A tryptophan on one of the target's helices lies within the binding site, surrounded by loops that carry charged and polar side chains. The target is a bacterial DUF3990 domain-containing protein, and the binder is an 80-residue minibinder that meets it with two helices and the long loop between them. Binding has not been measured, so every structure and outcome here is a computed prediction.

Target sequence: MKLFHGSNQDFDTVDLSKSRDKRDFGRGFYMTTIREQAGSWAENMVIRYGGAGIFVYEFELSISDNLKIKHFDGLTEEWLELVKTNRIKGGLQHQYDIVQGPVANDNTMRTIALYVAGIYTADMALRQLQFFKVNDQVSIHTQQALSCLCLTKKDNHGK

Starting binder sequence: GRVERLIREIIKTREIIERIKELMAGTKKDIAKGFDPYHVPPPTALGETADELLYRVLKQILPEVKVLLARLIRELEEAL

Co-folded model of the target and the binder:
């Protein structure tokens, strides 16, 4: 499975201890299936924050039978609850090594915020979310899963 | 009855306002820490991080809930 990560930082290895809390699927290393999204993010980060350059990292993820993997097929109730729980409680509110599922964007963040704040019930939020198309993200949460991720290409588009 | 329902709705709405304020304060602190190099948010019209997008959305929602609270209080006053 080919995955991409955009960054303004020059690195050869991923260090999960650097991951930040309160992300959609909890602390971890996040990648996209869409190279253009990774490239746009890297460019924006260089413009806003500087850094070593515009990097797009390509990884090959070799899924093994000993990994616990969750795939959310769209903006489901289960996805919505996991996102809410991780953003409120922090840490890692699941036992998966790898999670794949939707990423919040301009079109969905208001509905998610209304749910997290307690204004929307899950049913209300899901009714609103059913009309949106979203891209997936893939997150790595454990060292065992990280050992299955191979950096295959590191493109530097300059600074 | 109606009065008891309005009182419960007012209490709930105040709790929601406090939750939104807490979320905004926490998100503002996260923004101040700078970007998250291990996260790849989707493109937005403004090139925002996920934290910046959430903060902007909460900032839009908070006054709407305050208007709802004011309306509920007026309805309670009329019911008494």
């Amino acid at each position: 499975m080919k995955l991409f990560h955009g960054s303004n930082q020059d690195f050869d290895t991923v260090d999960l201890s650097k991951s930040r809390d309160k992300r959609d699927f909890g602390r971890g290393f996040y990648m996209t299936t869409i190279r253009e999204q990774a490239g746009s993010w890297a460019e924006n980060m260089v413009i806003r924050y500087g850094g070593a350059g515009i990097f797009v990292y390509e990884f090959e993820l070799s899924i093994s039978d000993n990994l616990k993997i969750k795939h959310f097929d769209g903006l489901t109730e289960e996805w919505l609850e996991l996102v809410k729980t991780n953003r409120i409680k922090g840490g890692l509110q699941h036992q998966y090594d790898i999670v794949q599922g939707p990423v919040a964007n301009d079109n969905t963040m208001r509905t998610i915020a209304l749910y997290v704040a307690g204004i929307y019930t899950a049913d209300m939020a899901l009714r609103q979310l059913q009309f949106f198309k979203v891209n997936d993200q893939v997150s790595i949460h454990t060292q065992q899963a990280l050992s299955c991720l191979c950096l295959t290409k590191k493109d530097n588009h300059g600074k | 009855g109606r009065v008891e329902r309005l009182i419960r709705e007012i209490i709930k709405t105040r709790e929601i306002i406090e939750r939104i304020k807490e979320l905004m304060a926490g998100t503002k602190k996260d923004i101040a820490k700078g970007f998250d190099p291990y996260h790849v948010p989707p493109p937005t019209a403004l090139g925002e991080t996920a934290d910046e997008l959430l903060y902007r959305v909460l900032k839009q929602i908070l006054p709407e809930v305050k208007v709802l609270l004011a309306r509920l209080i007026r309805e309670l006053e009329e019911a008494l």

Substitutions are always in the binder, and the partners they touch are in the target. Round 1 tries F35I/Y38I/E52W. In the loop, F35 lies against target N8, M45 and Y49, while Y38 nestles among V14, D15, K18, S19 and F29, hydrogen-bonding to the D15 and Y30 backbones. On helix 2, E52 forms a salt bridge with R48. Following these substitutions, predicted binding is far worse than for the starting design. I35 keeps only Y49, I38 has no stable partner, and W52 leans on R48 without pairing its charge. Any of these losses could be responsible.

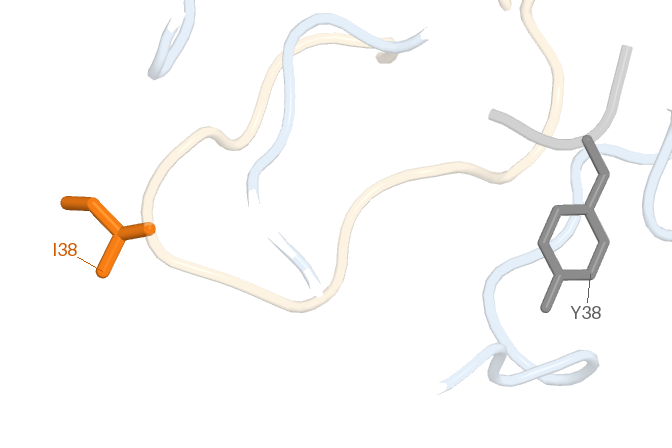
Y38I, with the old binder overlaid on the new pose, the old side chain gray and the new one orange; target residues, blue elsewhere, are too distant to draw. Dashes in these pictures mark polar contacts in a single prediction; the description keeps to bonds found in a majority of the models.

Round 2 tries H39Y/A50D. Loop residue H39 rests on target R23 and Y30, and A50 on helix 2 grazes R87 and M109. The pair strengthens the predicted interaction and is carried forward. Y39 keeps the histidine's partners and adds a backbone hydrogen bond to W41, while D50 forms salt bridges with R23 and R87, despite the nearby acidic D24. Either change could supply the gain.

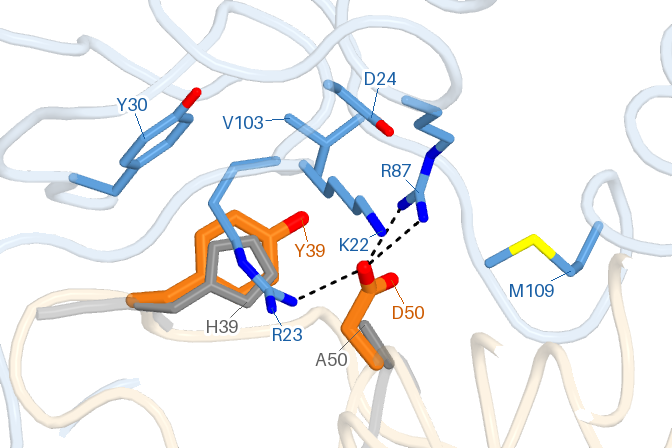
H39Y/A50D with target K22, R23, D24, Y30, R87, V103 and M109.

Round 3 tries P43T at a loop proline that touches target Q37. With this substitution, predicted affinity stays about level, and P43 remains. T43 hydrogen-bonds to S40 and touches N44, perhaps offsetting contacts that binder P41 and P42 lose.

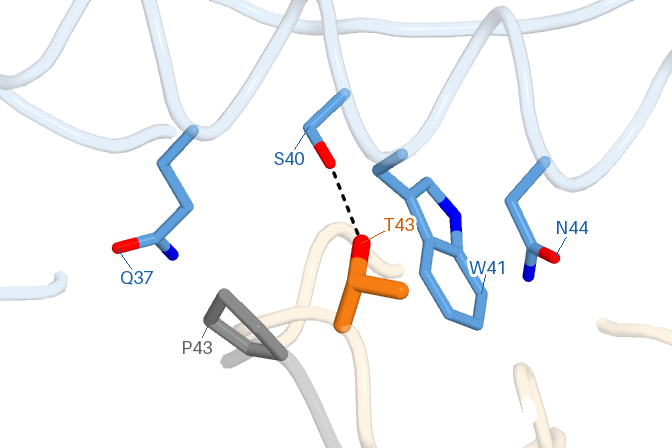
P43T with target Q37, S40, W41 and N44.

Round 4 tries R19M/P37I/T44S. On helix 1, R19 touches target A117 and hydrogen-bonds to the V116 backbone. In the loop, the P37 backbone bonds to H5, and T44 rests on D106. Following these changes, the target is expected to be bound far worse than by the best design so far. I37 keeps its backbone bond, but M19 and S44 only skim their partners. Thinner contact or a loop loosened by losing proline may be the cause.

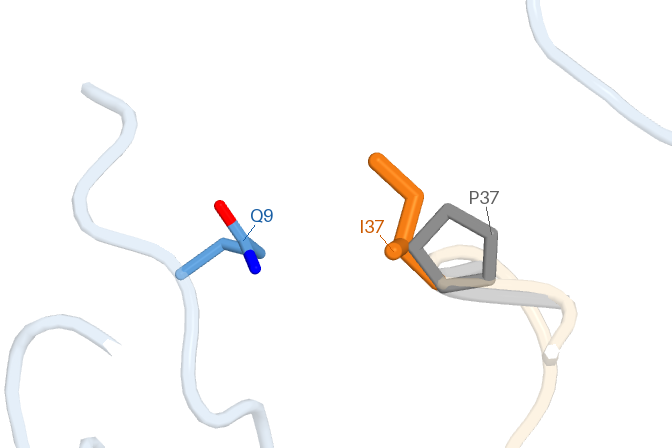
P37I with target Q9.

Round 5 tries E52R alone, replacing the helix 2 partner of target R48. The substitution greatly weakens the modelled interaction. R52 only brushes Y49, and binder F35, Y39 and P41 lose backbone hydrogen bonds. The likely reason is that a positive side chain cannot replace the salt bridge to an arginine.

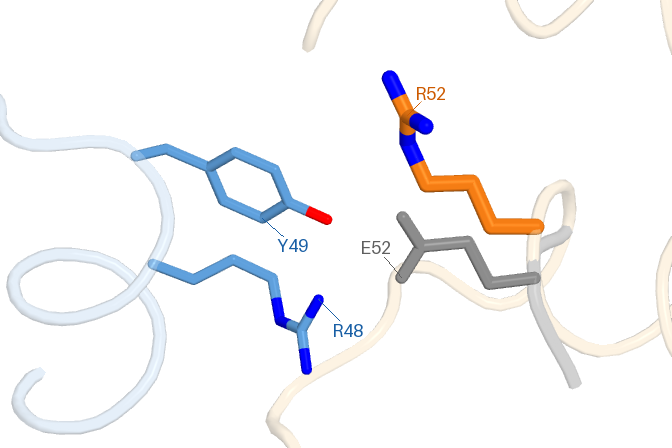
E52R with target R48 and Y49.

Round 6 tries D50L, replacing the aspartate paired with target R23 and R87. With leucine here, affinity is expected to stay roughly put, and D50 is retained. L50 settles against A104 and M109. Nonpolar contact and relief from repulsion by target D24 may balance the lost salt bridges.

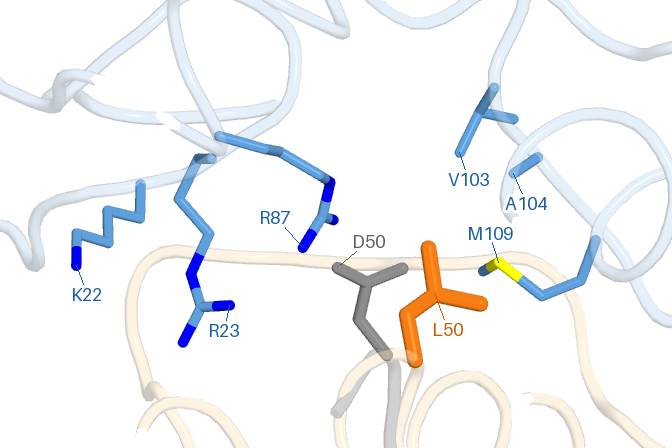
D50L with target K22, R23, R87, V103, A104 and M109.

Round 7 tries L53G on helix 2, where the leucine sits against target N105, D106 and M109. Following this substitution, computed binding is far worse than for the best design so far. G53 hardly reaches M109, and binder R56 and V57 lose their contacts with D106 and M109, respectively. Glycine probably leaves a gap and may also destabilize the helix.

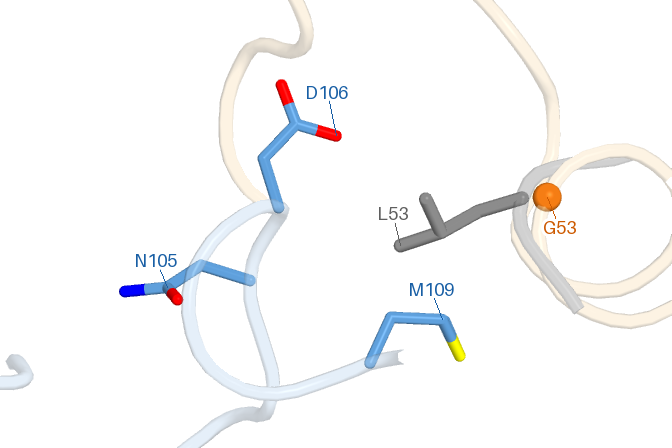
L53G with target N105, D106 and M109.

Round 8 tries L54Y at the neighbouring leucine, which touches target M109. The change strengthens the predicted interaction and joins H39Y/A50D in the best design so far. Y54 keeps M109 and reaches A113, suggesting that the larger ring covers more of this nonpolar helix face.

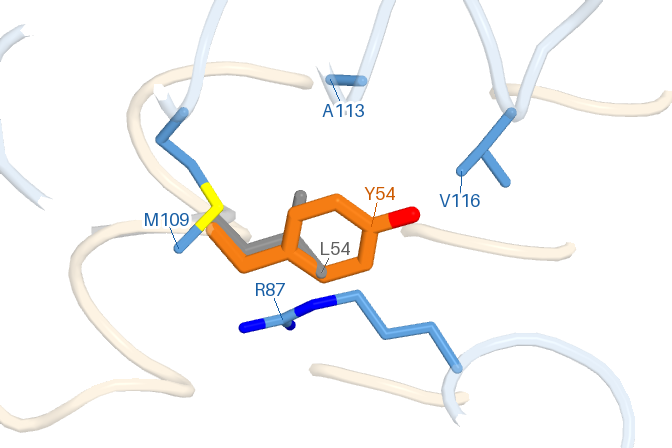
L54Y with target R87, M109, A113 and V116.

Round 9 tries F35P/Y39R/P41R in the loop. F35 contacts target N8, M45 and Y49, Y39 lies on R23 and Y30, and P41 rests on W41 with a backbone bond to Q37. With these substitutions, predicted affinity decreases. P35 keeps M45 and Y49, R39 pairs with D24 and bonds to Q137, and R41 touches W41 and bonds to the A104 backbone. Binder V40, P42 and P43 lose contacts, so a shift in the loop may outweigh the new polar interactions.

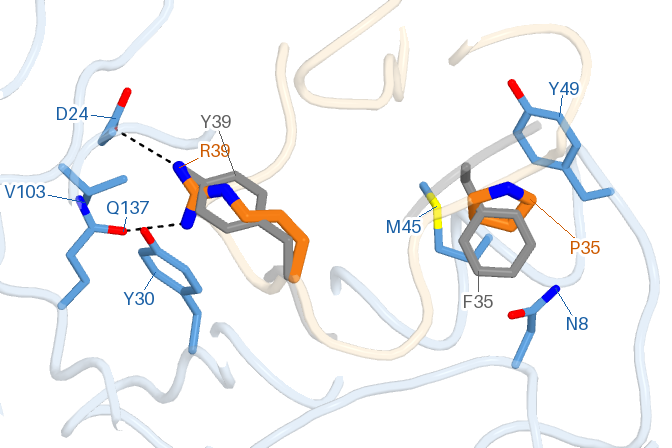
Y39R and F35P with target N8, D24, Y30, M45, Y49, V103 and Q137.

Round 10 tries F35P alone, again removing the ring that meets target N8, M45 and Y49. Following this change, the target is predicted to be bound about as well as before, and F35 stays. P35 holds M45, Y49 and the backbone bond to R20, which apparently suffices. This points to one or both arginines as the problem in round 9.

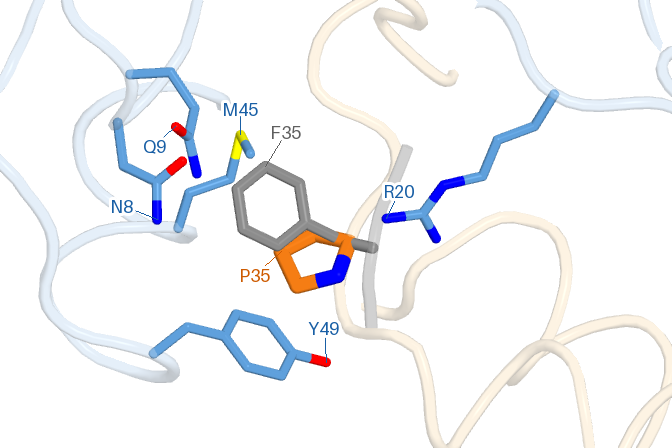
F35P with target N8, Q9, R20, M45 and Y49.

Round 11 tries P42M/T49W/E52Y. In the loop, P42 touches target V103 and N105, and T49 touches W41, while E52 pairs with R48. The combination greatly weakens the computed interaction. M42 reaches N105, V134 and N135, W49 moves onto target Y49, and Y52 only grazes that tyrosine. The missing R48 salt bridge is again a plausible cause, though the loop changes may contribute.

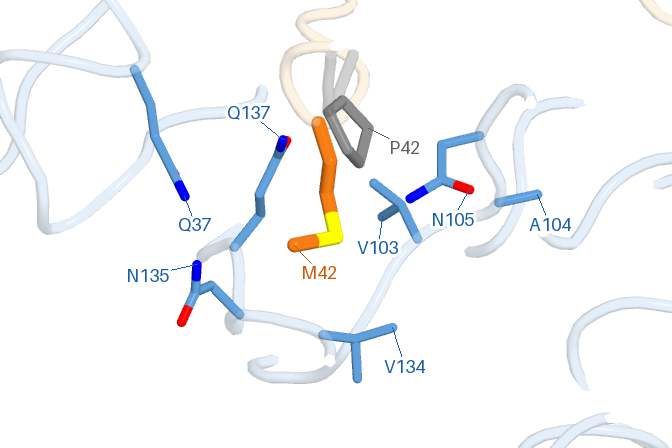
P42M with target Q37, V103, A104, N105, V134, N135 and Q137.

Round 12 tries L23V/P37V/R56L. L23 on helix 1 touches target V116, the P37 backbone bonds to H5, and R56 on helix 2 pairs with D106. With this set, affinity is expected to fall. V37 keeps the bond and adds Q9, but V23 and L56 make no lasting contact. The lost salt bridge, the shorter side chain or a more flexible loop could each matter.

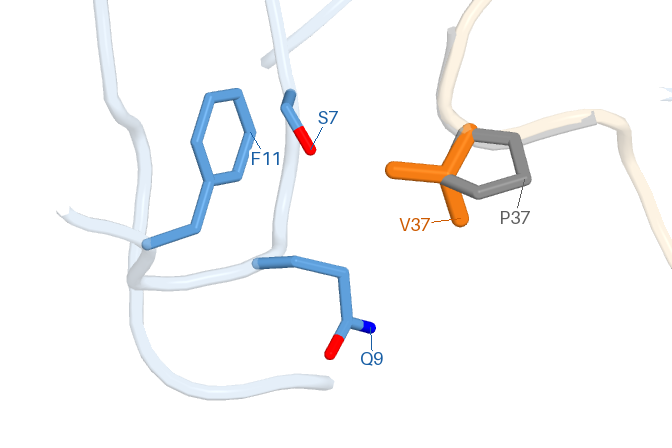
P37V with target S7, Q9 and F11.

Round 13 tries R19F/F35P/Y38N. R19 meets target V116 and A117, F35 meets N8, M45 and Y49, and Y38 occupies the pocket around D15, S19 and F29. Following these substitutions, predicted binding is better than for the best design so far, and all three are carried forward. F19 lies on A117, and P35 on M45 and Y49. N38 preserves the bonds to the D15 and Y30 backbones and adds one to S19. A compact polar side chain may suit this pocket, where isoleucine found no hold, but its effect is not isolated.

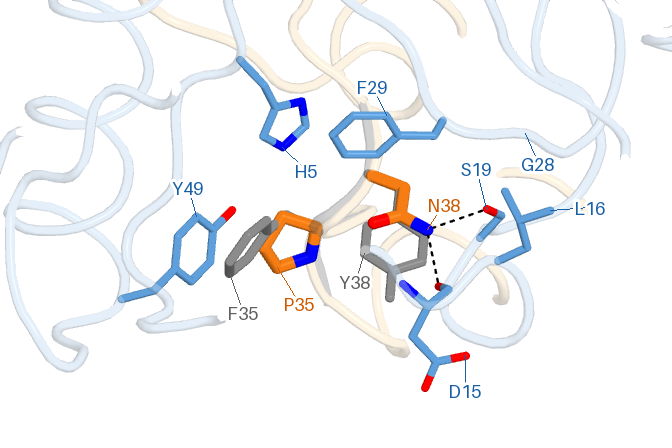
Y38N and F35P with target H5, D15, L16, S19, G28, F29 and Y49.

Round 14 tries K12N/Y39H. K12 on helix 1 skims target G118, and Y39 rests on R23 and Y30 with a backbone bond to W41. The pair leaves the predicted interaction essentially alone and is not kept. N12 has no stable partner, and H39 retains R23 and Y30 without the W41 bond, which therefore seems dispensable.

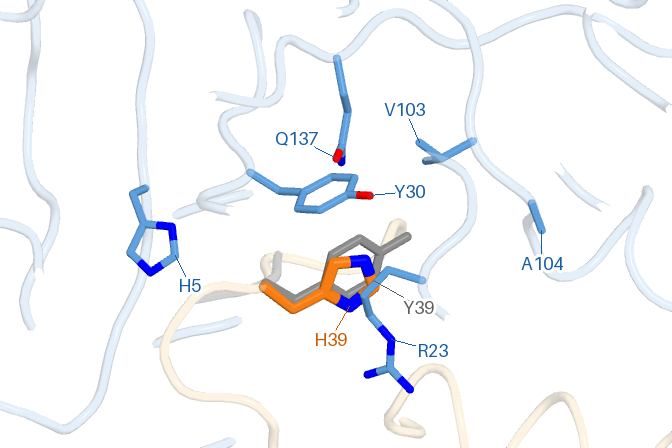
Y39H with target H5, R23, Y30, V103, A104 and Q137.

Round 15 tries E48D/L58A/V65L. Loop residue E48 sits near the similarly charged target D106. On helix 2, L58 grazes A113 and V65 touches I119. With these changes, modelled affinity drops sharply. D48 remains near D106, L65 stays on I119, and A58 loses contact. These small differences do not explain so large a drop, though the leucine at 58 might support the binder's own fold.

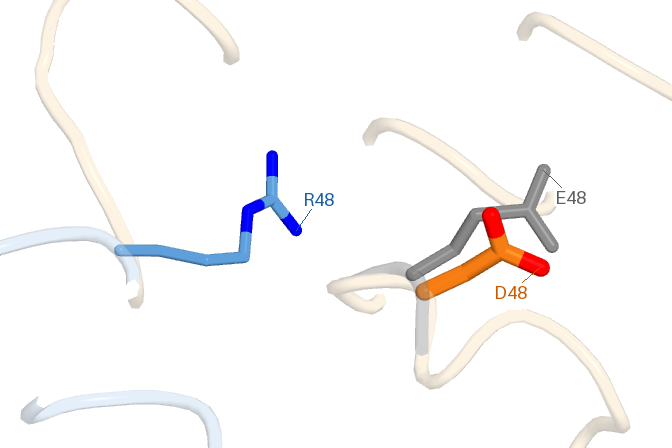
E48D with target R48.

Round 16 tries Y39L, replacing the ring that lies on target R23 and Y30. Following this substitution, expected binding is about the same as for the best design so far, and Y39 stays. L39 keeps both partners but loses the backbone bond to W41, suggesting that an aromatic ring is not required.

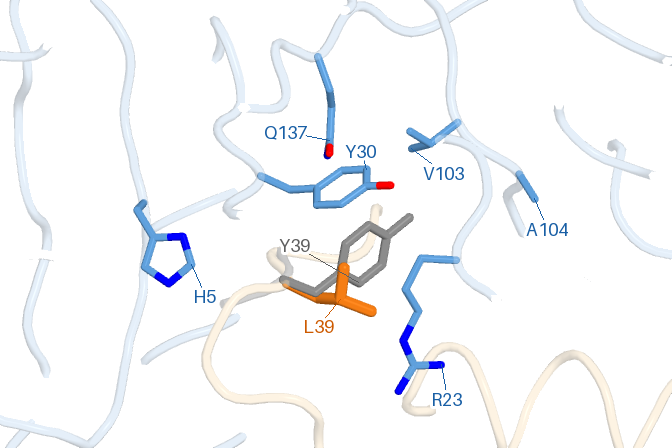
Y39L with target H5, R23, Y30, V103, A104 and Q137.

The best design overall comes from round 13 and carries R19F/F35P/Y38N/H39Y/A50D/L54Y. It is predicted to bind far better than the start, with a confidently modelled interface.

Final binder sequence: GRVERLIREIIKTREIIEFIKELMAGTKKDIAKGPDPNYVPPPTALGETDDELYYRVLKQILPEVKVLLARLIRELEEAL

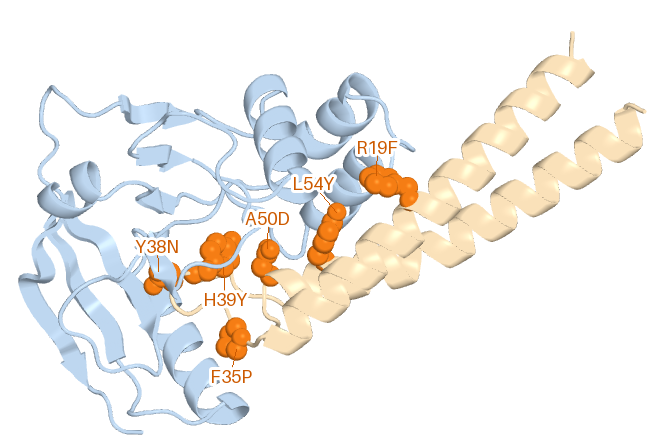
The final complex, with the target pale blue, the binder pale orange and side chains that differ from the start shown as orange spheres.

The predictions favor a helix 2 that covers target M109 and A113, with leucine at binder position 53 and tyrosine at 54, and that offers glutamate at 52 to target R48. In the binder loop, the favored designs have asparagine or tyrosine at 38, hydrogen-bonded to target D15 and Y30. Other binder positions are more forgiving: 35 accepts phenylalanine or proline, 39 tyrosine, histidine or leucine, 43 proline or threonine, and 50 aspartate or leucine. The clearest things to avoid are a positive charge at 52 and glycine at 53. On the weaker evidence of combined substitutions, the predictions also favor keeping binder P37, P41, P42 and L58, along with the salt bridge from binder R56 to target D106.